The target is a DUF722 domain-containing protein: MNLRAEYGYLIKALREYPFTKQVERRIEEIHCPVAKNGNDPNWWIRPQNFTKDPQVLTHLIQLECDPLLSKWRRQYKAITEMIEETDSVHWKIIKAVYIHNELTVEGALNRYGNGEKTYGYKNIIRPFFEKLEQKIDVIAANERINISFAEK

The starting design is a 68-residue minibinder: SEEEEERERLEKAIKILHNLSLDILMLSEKFYEKYKKILIKALDAVLNGNPTEEQKKRVEKIKEKILN

The predicted pose of the binder on its target:
Amino acid sequence: MNLRAEYGYLIKALREYPFTKQVERRIEEIHCPVAKNGNDPNWWIRPQNFTKDPQVLTHLIQLECDPLLSKWRRQYKAITEMIEETDSVHWKIIKAVYIHNELTVEGALNRYGNGEKTYGYKNIIRPFFEKLEQKIDVIAANERINISFAEK
Amino acid sequence: SEEEEERERLEKAIKILHNLSLDILMLSEKFYEKYKKILIKALDAVLNGNPTEEQKKRVEKIKEKILN
């Protein structure tokens, strides 16, 4: 059972967290495709026209609904919650093994005193990734419920 | 009515601006200052429309969060 293959997308998300470069690049692509022409002072909002100009609202919608930005928002929230809720020693193991690639699972468990490899996978690593996946799925599901209510 | 339609547009804008305000947590300091200014201008534009008192309170709460 190859956990890196099974959870590769979550490992990528952990490495990219807090997604700063990705989010900034995407915001610029949506509103200012040519960065030097980005001197357009309001590449997206003109307050006096807000209620009567549908393009202002359209730009806000484009940012809010963008699939890539929405993905990163969900991942950011889920990972932030995982960091807050995960035992600090377990989090050190996840960082060393999967984010920084500094230690093998065995090496991290030996360094932090959390038992042998099989115990670590079963009781620390797999539960971490299962919980992270669940958090992302729950956030995505709640977004669909909230959008449906708002559109009525 | 025209006033009710405006308030519906303001409502949609407030919800979107709230969601966009959360993106600040992911941004670098330089980008954040620019993005914050844009969000504040949009929130002030909502206040310059004809919002309900409930809508005003939500806008002010978002502004406080952004400025702090």
């Amino acid at each position: 059972m190859n956990l890196r293959a099974e959870y590769g997308y979550l490992i990528k998300a952990l490495r990219e967290y807090p997604f700063t470069k990705q989010v900034e690049r995407r915001i610029e692509e949506i509103h200012c495709p040519v960065a030097k022409n980005g001197n357009d002072p309001n590449w997206w909002i003109r307050p006096q026209n807000f209620t009567k100009d549908p393009q202002v609202l359209t730009h806000l919608i484009q940012l809010e609904c963008d699939p890539l930005l929405s993905k990163w928002r969900r991942q950011y929230k889920a990972i932030t919650e995982m960091i807050e809720e995960t035992d600090s020693v377990h989090w050190k193991i996840i960082k060393a093994v999967y984010i920084h690639n500094e230690l093998t699972v065995e090496g991290a468990l030996n360094r932090y005193g959390n038992g042998e490899k099989t115990y670590g996978y079963k009781n620390i690593i797999r539960p971490f990734f299962e919980k992270l996946e669940q958090k992302i799925d729950v956030i995505a599901a709640n977004e669909r419920i909230n959008i449906s209510f708002a559109e009525k | 009515s025209e006033e009710e339609e405006e308030r519906e547009r303001l409502e949609k804008a407030i919800k979107i601006l709230h969601n966009l305000s959360l993106d600040i947590l992911m941004l670098s300091e330089k980008f954040y200052e620019k993005y914050k200014k844009i969000l504040i201008k949009a929130l002030d534009a909502v206040l310059n429309g004809n919002p309900t008192e409930e809508q005003k309170k939500r806008v002010e709460k978002i502004k406080e969060k952004i400025l702090n």

The site is mostly helical. The binder's first helix runs from target Phe50 and Thr51, past Leu60 and Glu64, to Arg73 and Tyr76. Its loop meets target Glu24, and its second helix returns along target Ile27, Trp44 and Phe50. All structures and effects here come from computation, not experiment. Each step mutates the baseline, the best binder so far.

Problem. Consider aspartate in place of Glu6, serine in place of Leu10 and arginine in place of Lys12. Do they raise, lower or preserve predicted binding?

Solution. They roughly preserve it, and the baseline stays. The shorter side chains at 6 and 10 now only graze target Thr51, while position 12 remains peripheral. That packing seems to contribute little.

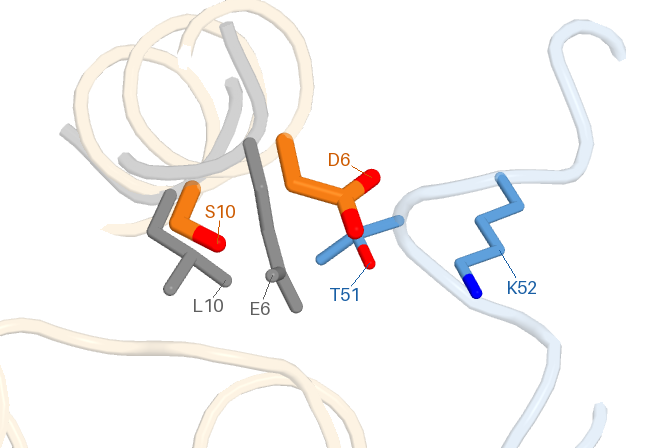
Aspartate and serine (orange) in place of Glu6 and Leu10 (gray), with target Thr51 and Lys52 (blue). In every panel, a dashed line is a polar contact in that particular model; a bond that most other predictions lack is treated as absent in the text.

Problem. Are proline in place of Leu17 and phenylalanine in place of Leu20 likely to make the binder stickier?

Solution. No, it is predicted to be far less sticky. The leucines cover target Leu60, Leu63 and Glu64, and the variant finds no reliable placement. Proline may disrupt the first helix, or the larger ring may crowd the interface.

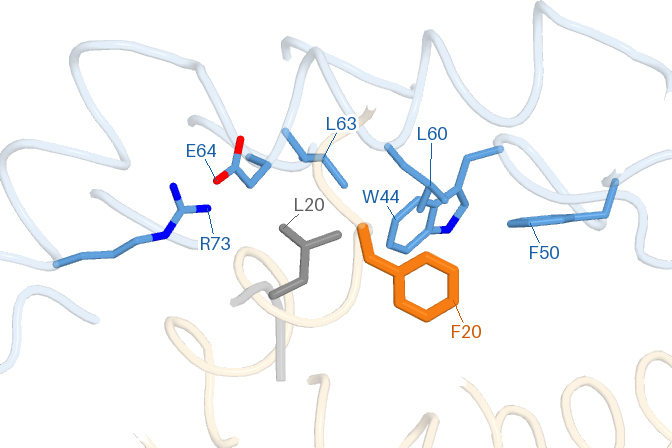
Phenylalanine in place of Leu20, overlaid on the baseline pose, with target Leu60, Leu63 and Glu64.

Problem. With proline in place of Asn19, histidine in place of Leu20 and valine in place of Ile38, is tighter binding expected?

Solution. No; predicted binding is much weaker. The original residues hydrogen-bond to target Glu64 and rest against Leu63, Trp44 and Ile45. The variant's position is uncertain, though proline within a helix is again a suspect.

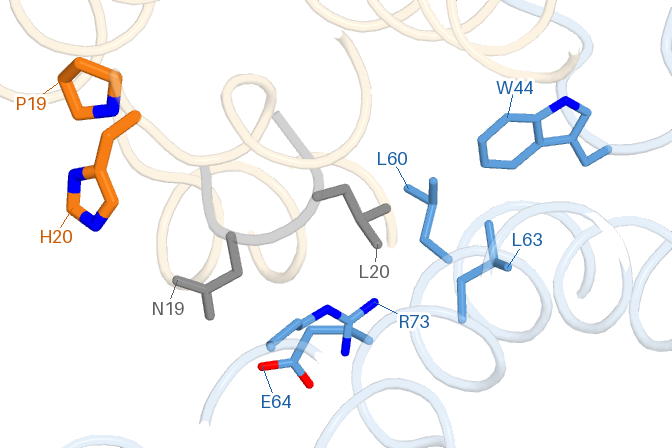
Histidine and proline in place of Leu20 and Asn19, overlaid on the baseline pose, with target Leu63 and Glu64.

Problem. Is the interaction likely to be reinforced by tyrosine in place of Leu25, valine in place of Leu27 and isoleucine in place of Phe31?

Solution. No, the modelled interaction is badly undermined. Tyr25 keeps target Tyr76, and Val27 meets target Glu24. But Phe31, on the second helix, spans target Glu24, Ile27 and Glu28, whereas isoleucine reaches only Glu24. Contacts with target Thr51 and Arg73 also fall away.

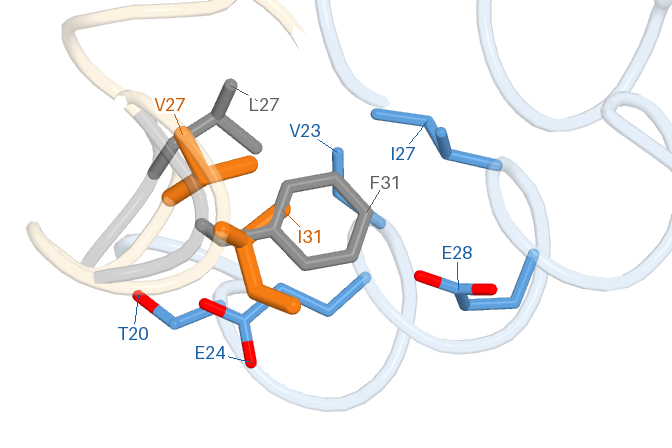
Isoleucine and valine in place of Phe31 and Leu27, with target Glu24, Ile27 and Glu28.

Problem. Consider glutamate in place of Leu27 and isoleucine in place of Ala45. Does predicted binding rise, fall or hold?

Solution. It falls sharply, leaving no dependable structure of the complex. Ala45 sits against target Phe50, where isoleucine may not fit, and the loop's new glutamate could repel target Glu24.

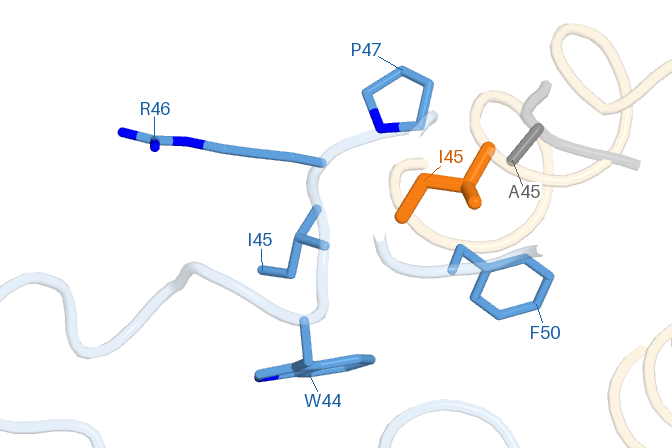
Isoleucine in place of Ala45, with target Pro47 and Phe50.

Problem. Are glutamine in place of Glu6 and methionine in place of Ile16 likely to make the binder stickier?

Solution. No, predicted binding is about unchanged, so neither is kept. Methionine covers target Leu60, Ile61 and Glu64 as isoleucine does. The binder shifts, gaining contacts at target Leu60 and Leu63 that may offset losses at Phe50 and Thr51.

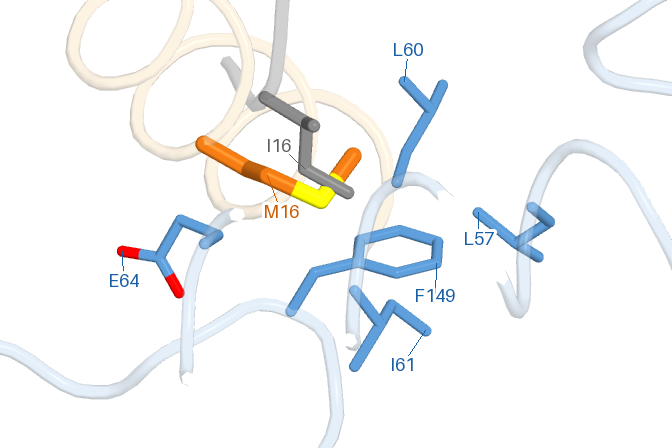
Methionine in place of Ile16, with target Leu60, Ile61 and Glu64.

Problem. With aspartate in place of Leu10, tyrosine in place of Lys15 and phenylalanine in place of Leu17, is tighter binding expected?

Solution. No; computed binding is far weaker, and the pose is unresolved. In the baseline, Leu10 meets target Thr51, Leu17 meets target Leu60, and Lys15 has no lasting partner. Extra bulk at 17 or aspartate's poor helix propensity could be responsible.

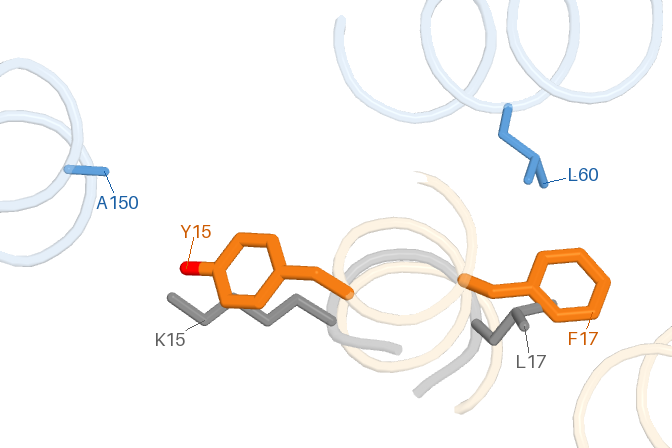
Phenylalanine and tyrosine in place of Leu17 and Lys15, with target Leu60 and Ala150.

Problem. Is the interaction likely to be reinforced by alanine in place of Leu27, tyrosine in place of Phe31 and phenylalanine in place of Lys34?

Solution. No, it is predicted to weaken greatly. Positions 27 and 34 have little contact to lose. Tyrosine adds only a hydroxyl at 31, yet the ring leaves the target as the binder shifts. New contacts from Asn19 to target Arg73 apparently cannot compensate.

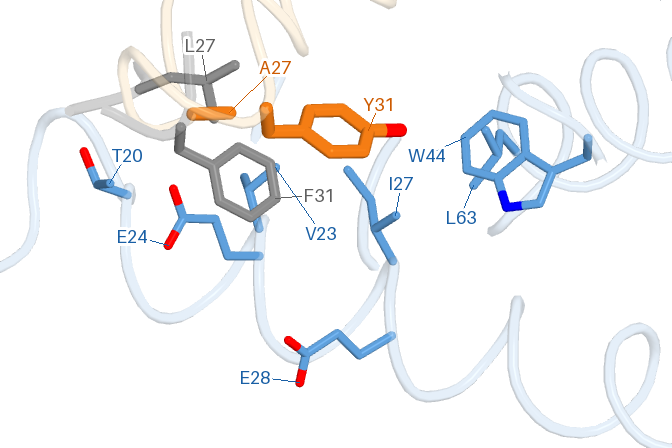
Tyrosine and alanine in place of Phe31 and Leu27, with target Thr20, Glu24 and Ile27.

Problem. Consider methionine in place of Arg9, phenylalanine in place of Leu25 and arginine in place of Ala42. Do they raise, lower or preserve predicted binding?

Solution. They raise it, and all three enter the baseline. Position 9 trades a hydrogen bond to the backbone of target Thr51 for packing against Phe50, Thr51 and Leu57, a largely nonpolar patch suited to methionine. Phe25 stays on target Tyr76, now pairing two aromatics. Position 42 moves from target Ile45 and Phe50 to Leu60, plausibly using arginine's long hydrocarbon stem. No single mutation can claim the gain.

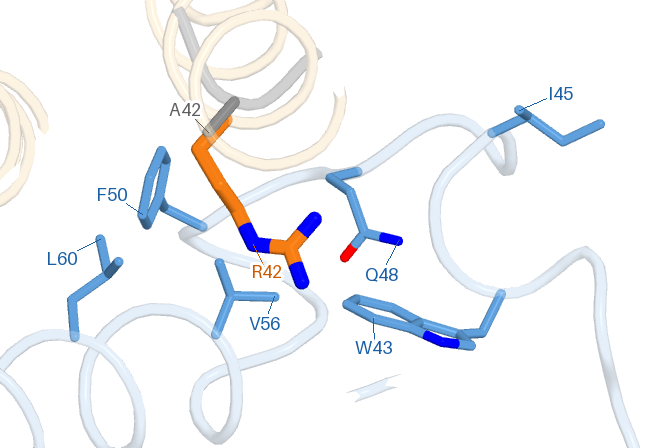
Arginine in place of Ala42, with target Ile45, Phe50 and Leu60.

Problem. Are glutamate in place of Asp23 and alanine in place of Ser28 likely to make the binder stickier?

Solution. No, it is predicted to be much less sticky, with no trustworthy pose. Asp23 forms a salt bridge with target Arg73, and Ser28 hydrogen-bonds to target Glu24 through both backbone and side chain. Alanine lacks the hydroxyl, and the longer glutamate may misplace its charge.

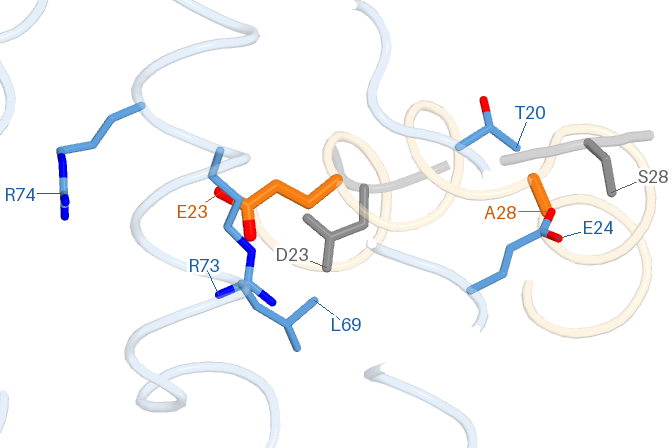
Alanine and glutamate in place of Ser28 and Asp23, overlaid on the baseline pose, with target Glu24 and Arg73.

Problem. With asparagine in place of Glu6 and arginine in place of Phe31, is tighter binding expected?

Solution. No; modelled binding is far weaker. Position 6 loses only a glancing contact. Arg31 forms salt bridges with target Glu24 and Glu28 but leaves Ile27, suggesting that charge pairing cannot replace the ring's packing.

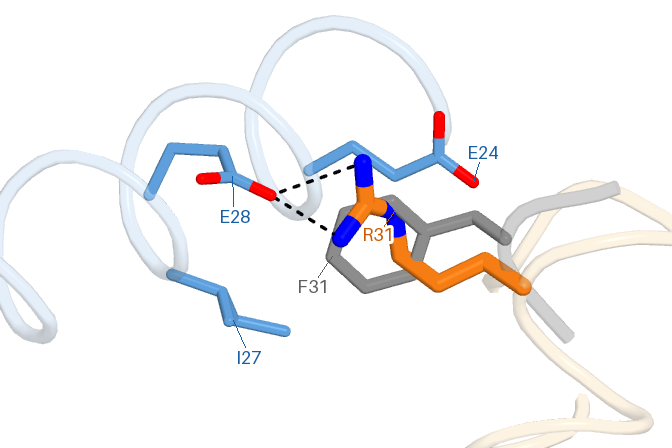
Arginine in place of Phe31, with target Glu24, Ile27 and Glu28.

Problem. Is the interaction likely to be reinforced by glutamate in place of Lys12 and leucine in place of Phe31?

Solution. No, the predicted interaction is severely undermined. Glu12 merely brushes target Leu57. Leu31 retains target Glu24 but misses Ile27 and Glu28, so hydrophobicity alone seems insufficient here.

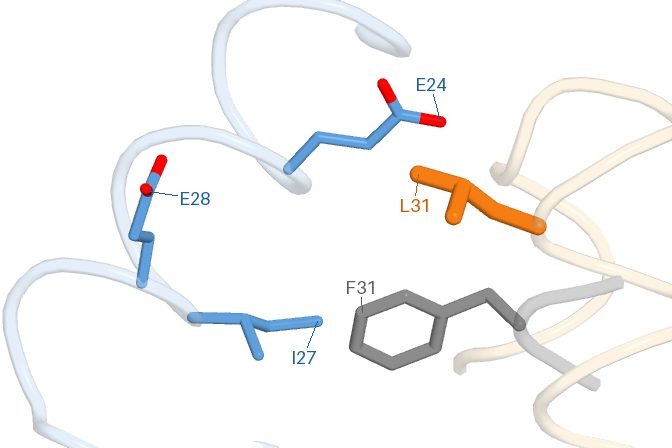
Leucine in place of Phe31, with target Glu24, Ile27 and Glu28.

Problem. Consider leucine in place of both Lys34 and Lys37. Does predicted binding rise, fall or hold?

Solution. It falls steeply, and the binder cannot be placed with confidence. Neither second-helix lysine steadily touches the target in the baseline, so the contacts do not explain this result.

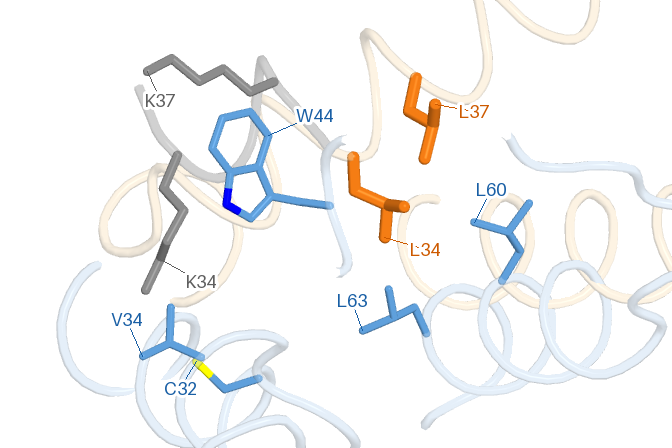
Leucines in place of Lys34 and Lys37, overlaid on the baseline pose, with target Cys32, Val34 and Trp44.

Problem. Are asparagine in place of Phe31, lysine in place of Tyr35 and tyrosine in place of Ile38 likely to make the binder stickier?

Solution. No, it is expected to be far less sticky. Asn31 hydrogen-bonds to target Glu24, and Tyr38 gains packing against target Trp44, Ile45 and Leu60. However, both rings that cover target Ile27 are gone, which probably outweighs those gains.

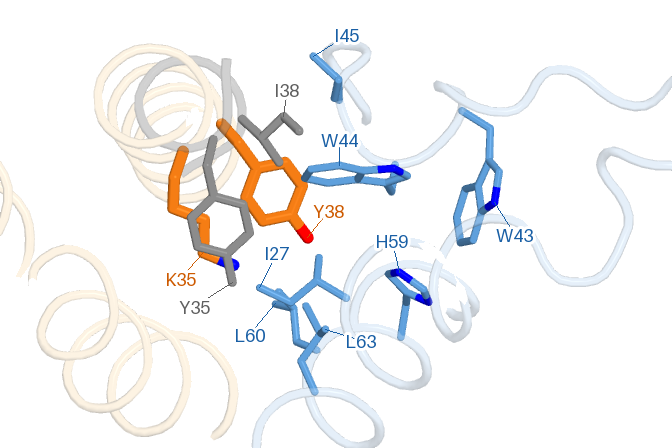
Tyrosine and lysine in place of Ile38 and Tyr35, with target Ile27, Trp44 and Leu60.

Problem. With leucine in place of Asn19 and aspartate in place of Ser28, is tighter binding expected?

Solution. No; predicted binding is weaker. Position 19 exchanges its hydrogen bond to target Glu64 for packing against Glu64 and Arg73. Asp28 keeps the backbone hydrogen bond to target Glu24 but loses the side-chain one, and the neighbouring negative charges probably repel.

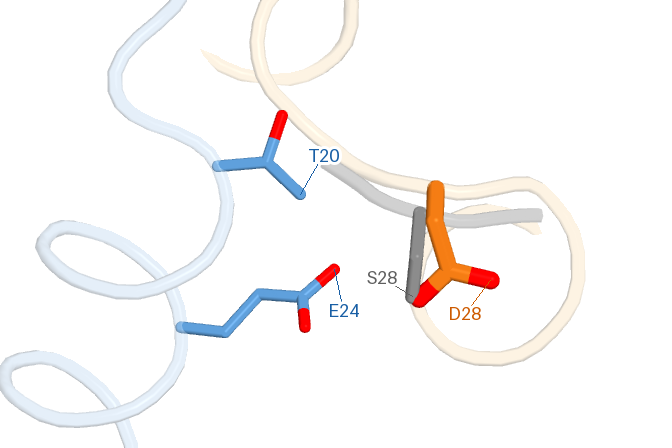
Aspartate in place of Ser28, with target Thr20 and Glu24.

Problem. Is the interaction likely to be reinforced by isoleucine in place of Phe31 and arginine in place of Val46?

Solution. No, it is computed to be much weaker, and no convincing pose emerges. The ring at 31 is removed again, while a long, charged residue replaces the valine lying against target Phe50. Either could hurt.

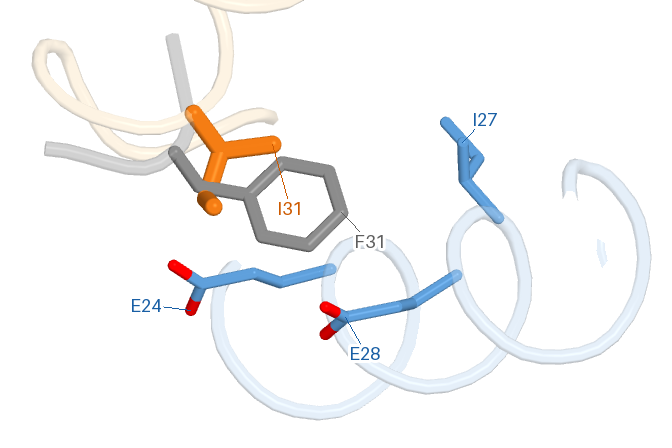
Isoleucine in place of Phe31, with target Glu24, Ile27 and Glu28.

Problem. Consider valine in place of Ile16 and phenylalanine in place of Ile38. Do they raise, lower or preserve predicted binding?

Solution. They raise it, and both join the baseline. Val16 keeps target Leu60 and Glu64, while binder Lys12 takes over the contact with target Ile61. Where Ile38 only grazes target Trp44, Phe38 nestles among target His31, Trp44, Leu60 and Leu63. Binder Arg42 also gains a hydrogen bond to the backbone of target Arg46. Filling this largely nonpolar pocket plausibly helps, though neither mutation is tested alone.

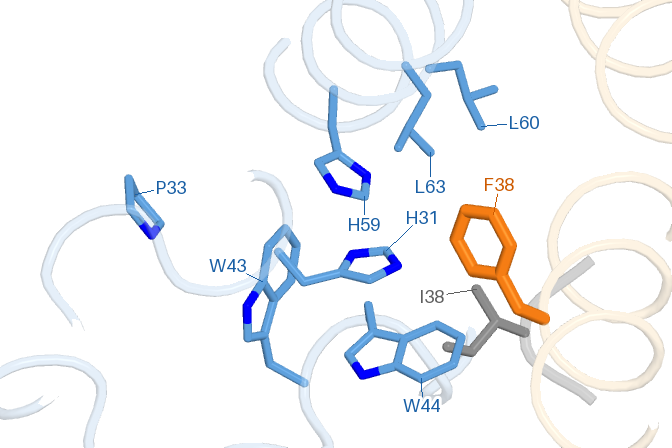
Phenylalanine in place of Ile38, with target His31, Trp44, Leu60 and Leu63.

The best design overall carries Met9, Val16, Phe25, Phe38 and Arg42: SEEEEEREMLEKAIKVLHNLSLDIFMLSEKFYEKYKKFLIKRLDAVLNGNPTEEQKKRVEKIKEKILN

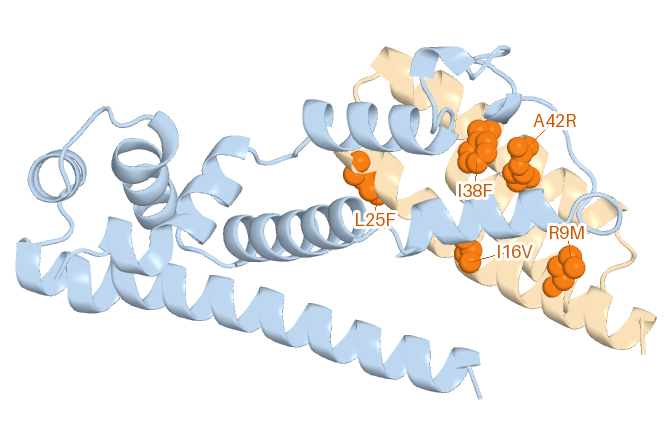
The final complex, with the target pale blue, the binder pale orange and the side chains that differ from the start as orange spheres.

What does this target want? The predictions favor broad nonpolar packing from both helices. On the first, that means Met9 against target Phe50, aliphatic residues at 16, 17 and 20 around target Leu60, and Phe25 and Met26 against target Tyr76. On the second, it means Phe31 and Tyr35 over target Ile27, Phe38 beside target Trp44, and small nonpolar residues at 45 and 46 against target Phe50. Phe31 has the most consistent support, since every variant replacing it fares far worse, although each carries other mutations.

The favored polar links join binder Asn19 to target Glu64, binder Asp23 to target Arg73, binder Ser28 to target Glu24, and binder Arg42 to the target's backbone. The predictions argue against proline in the first helix, acidic loop residues near target Glu24, leucines replacing both Lys34 and Lys37, and giving up the ring at 31 for salt bridges.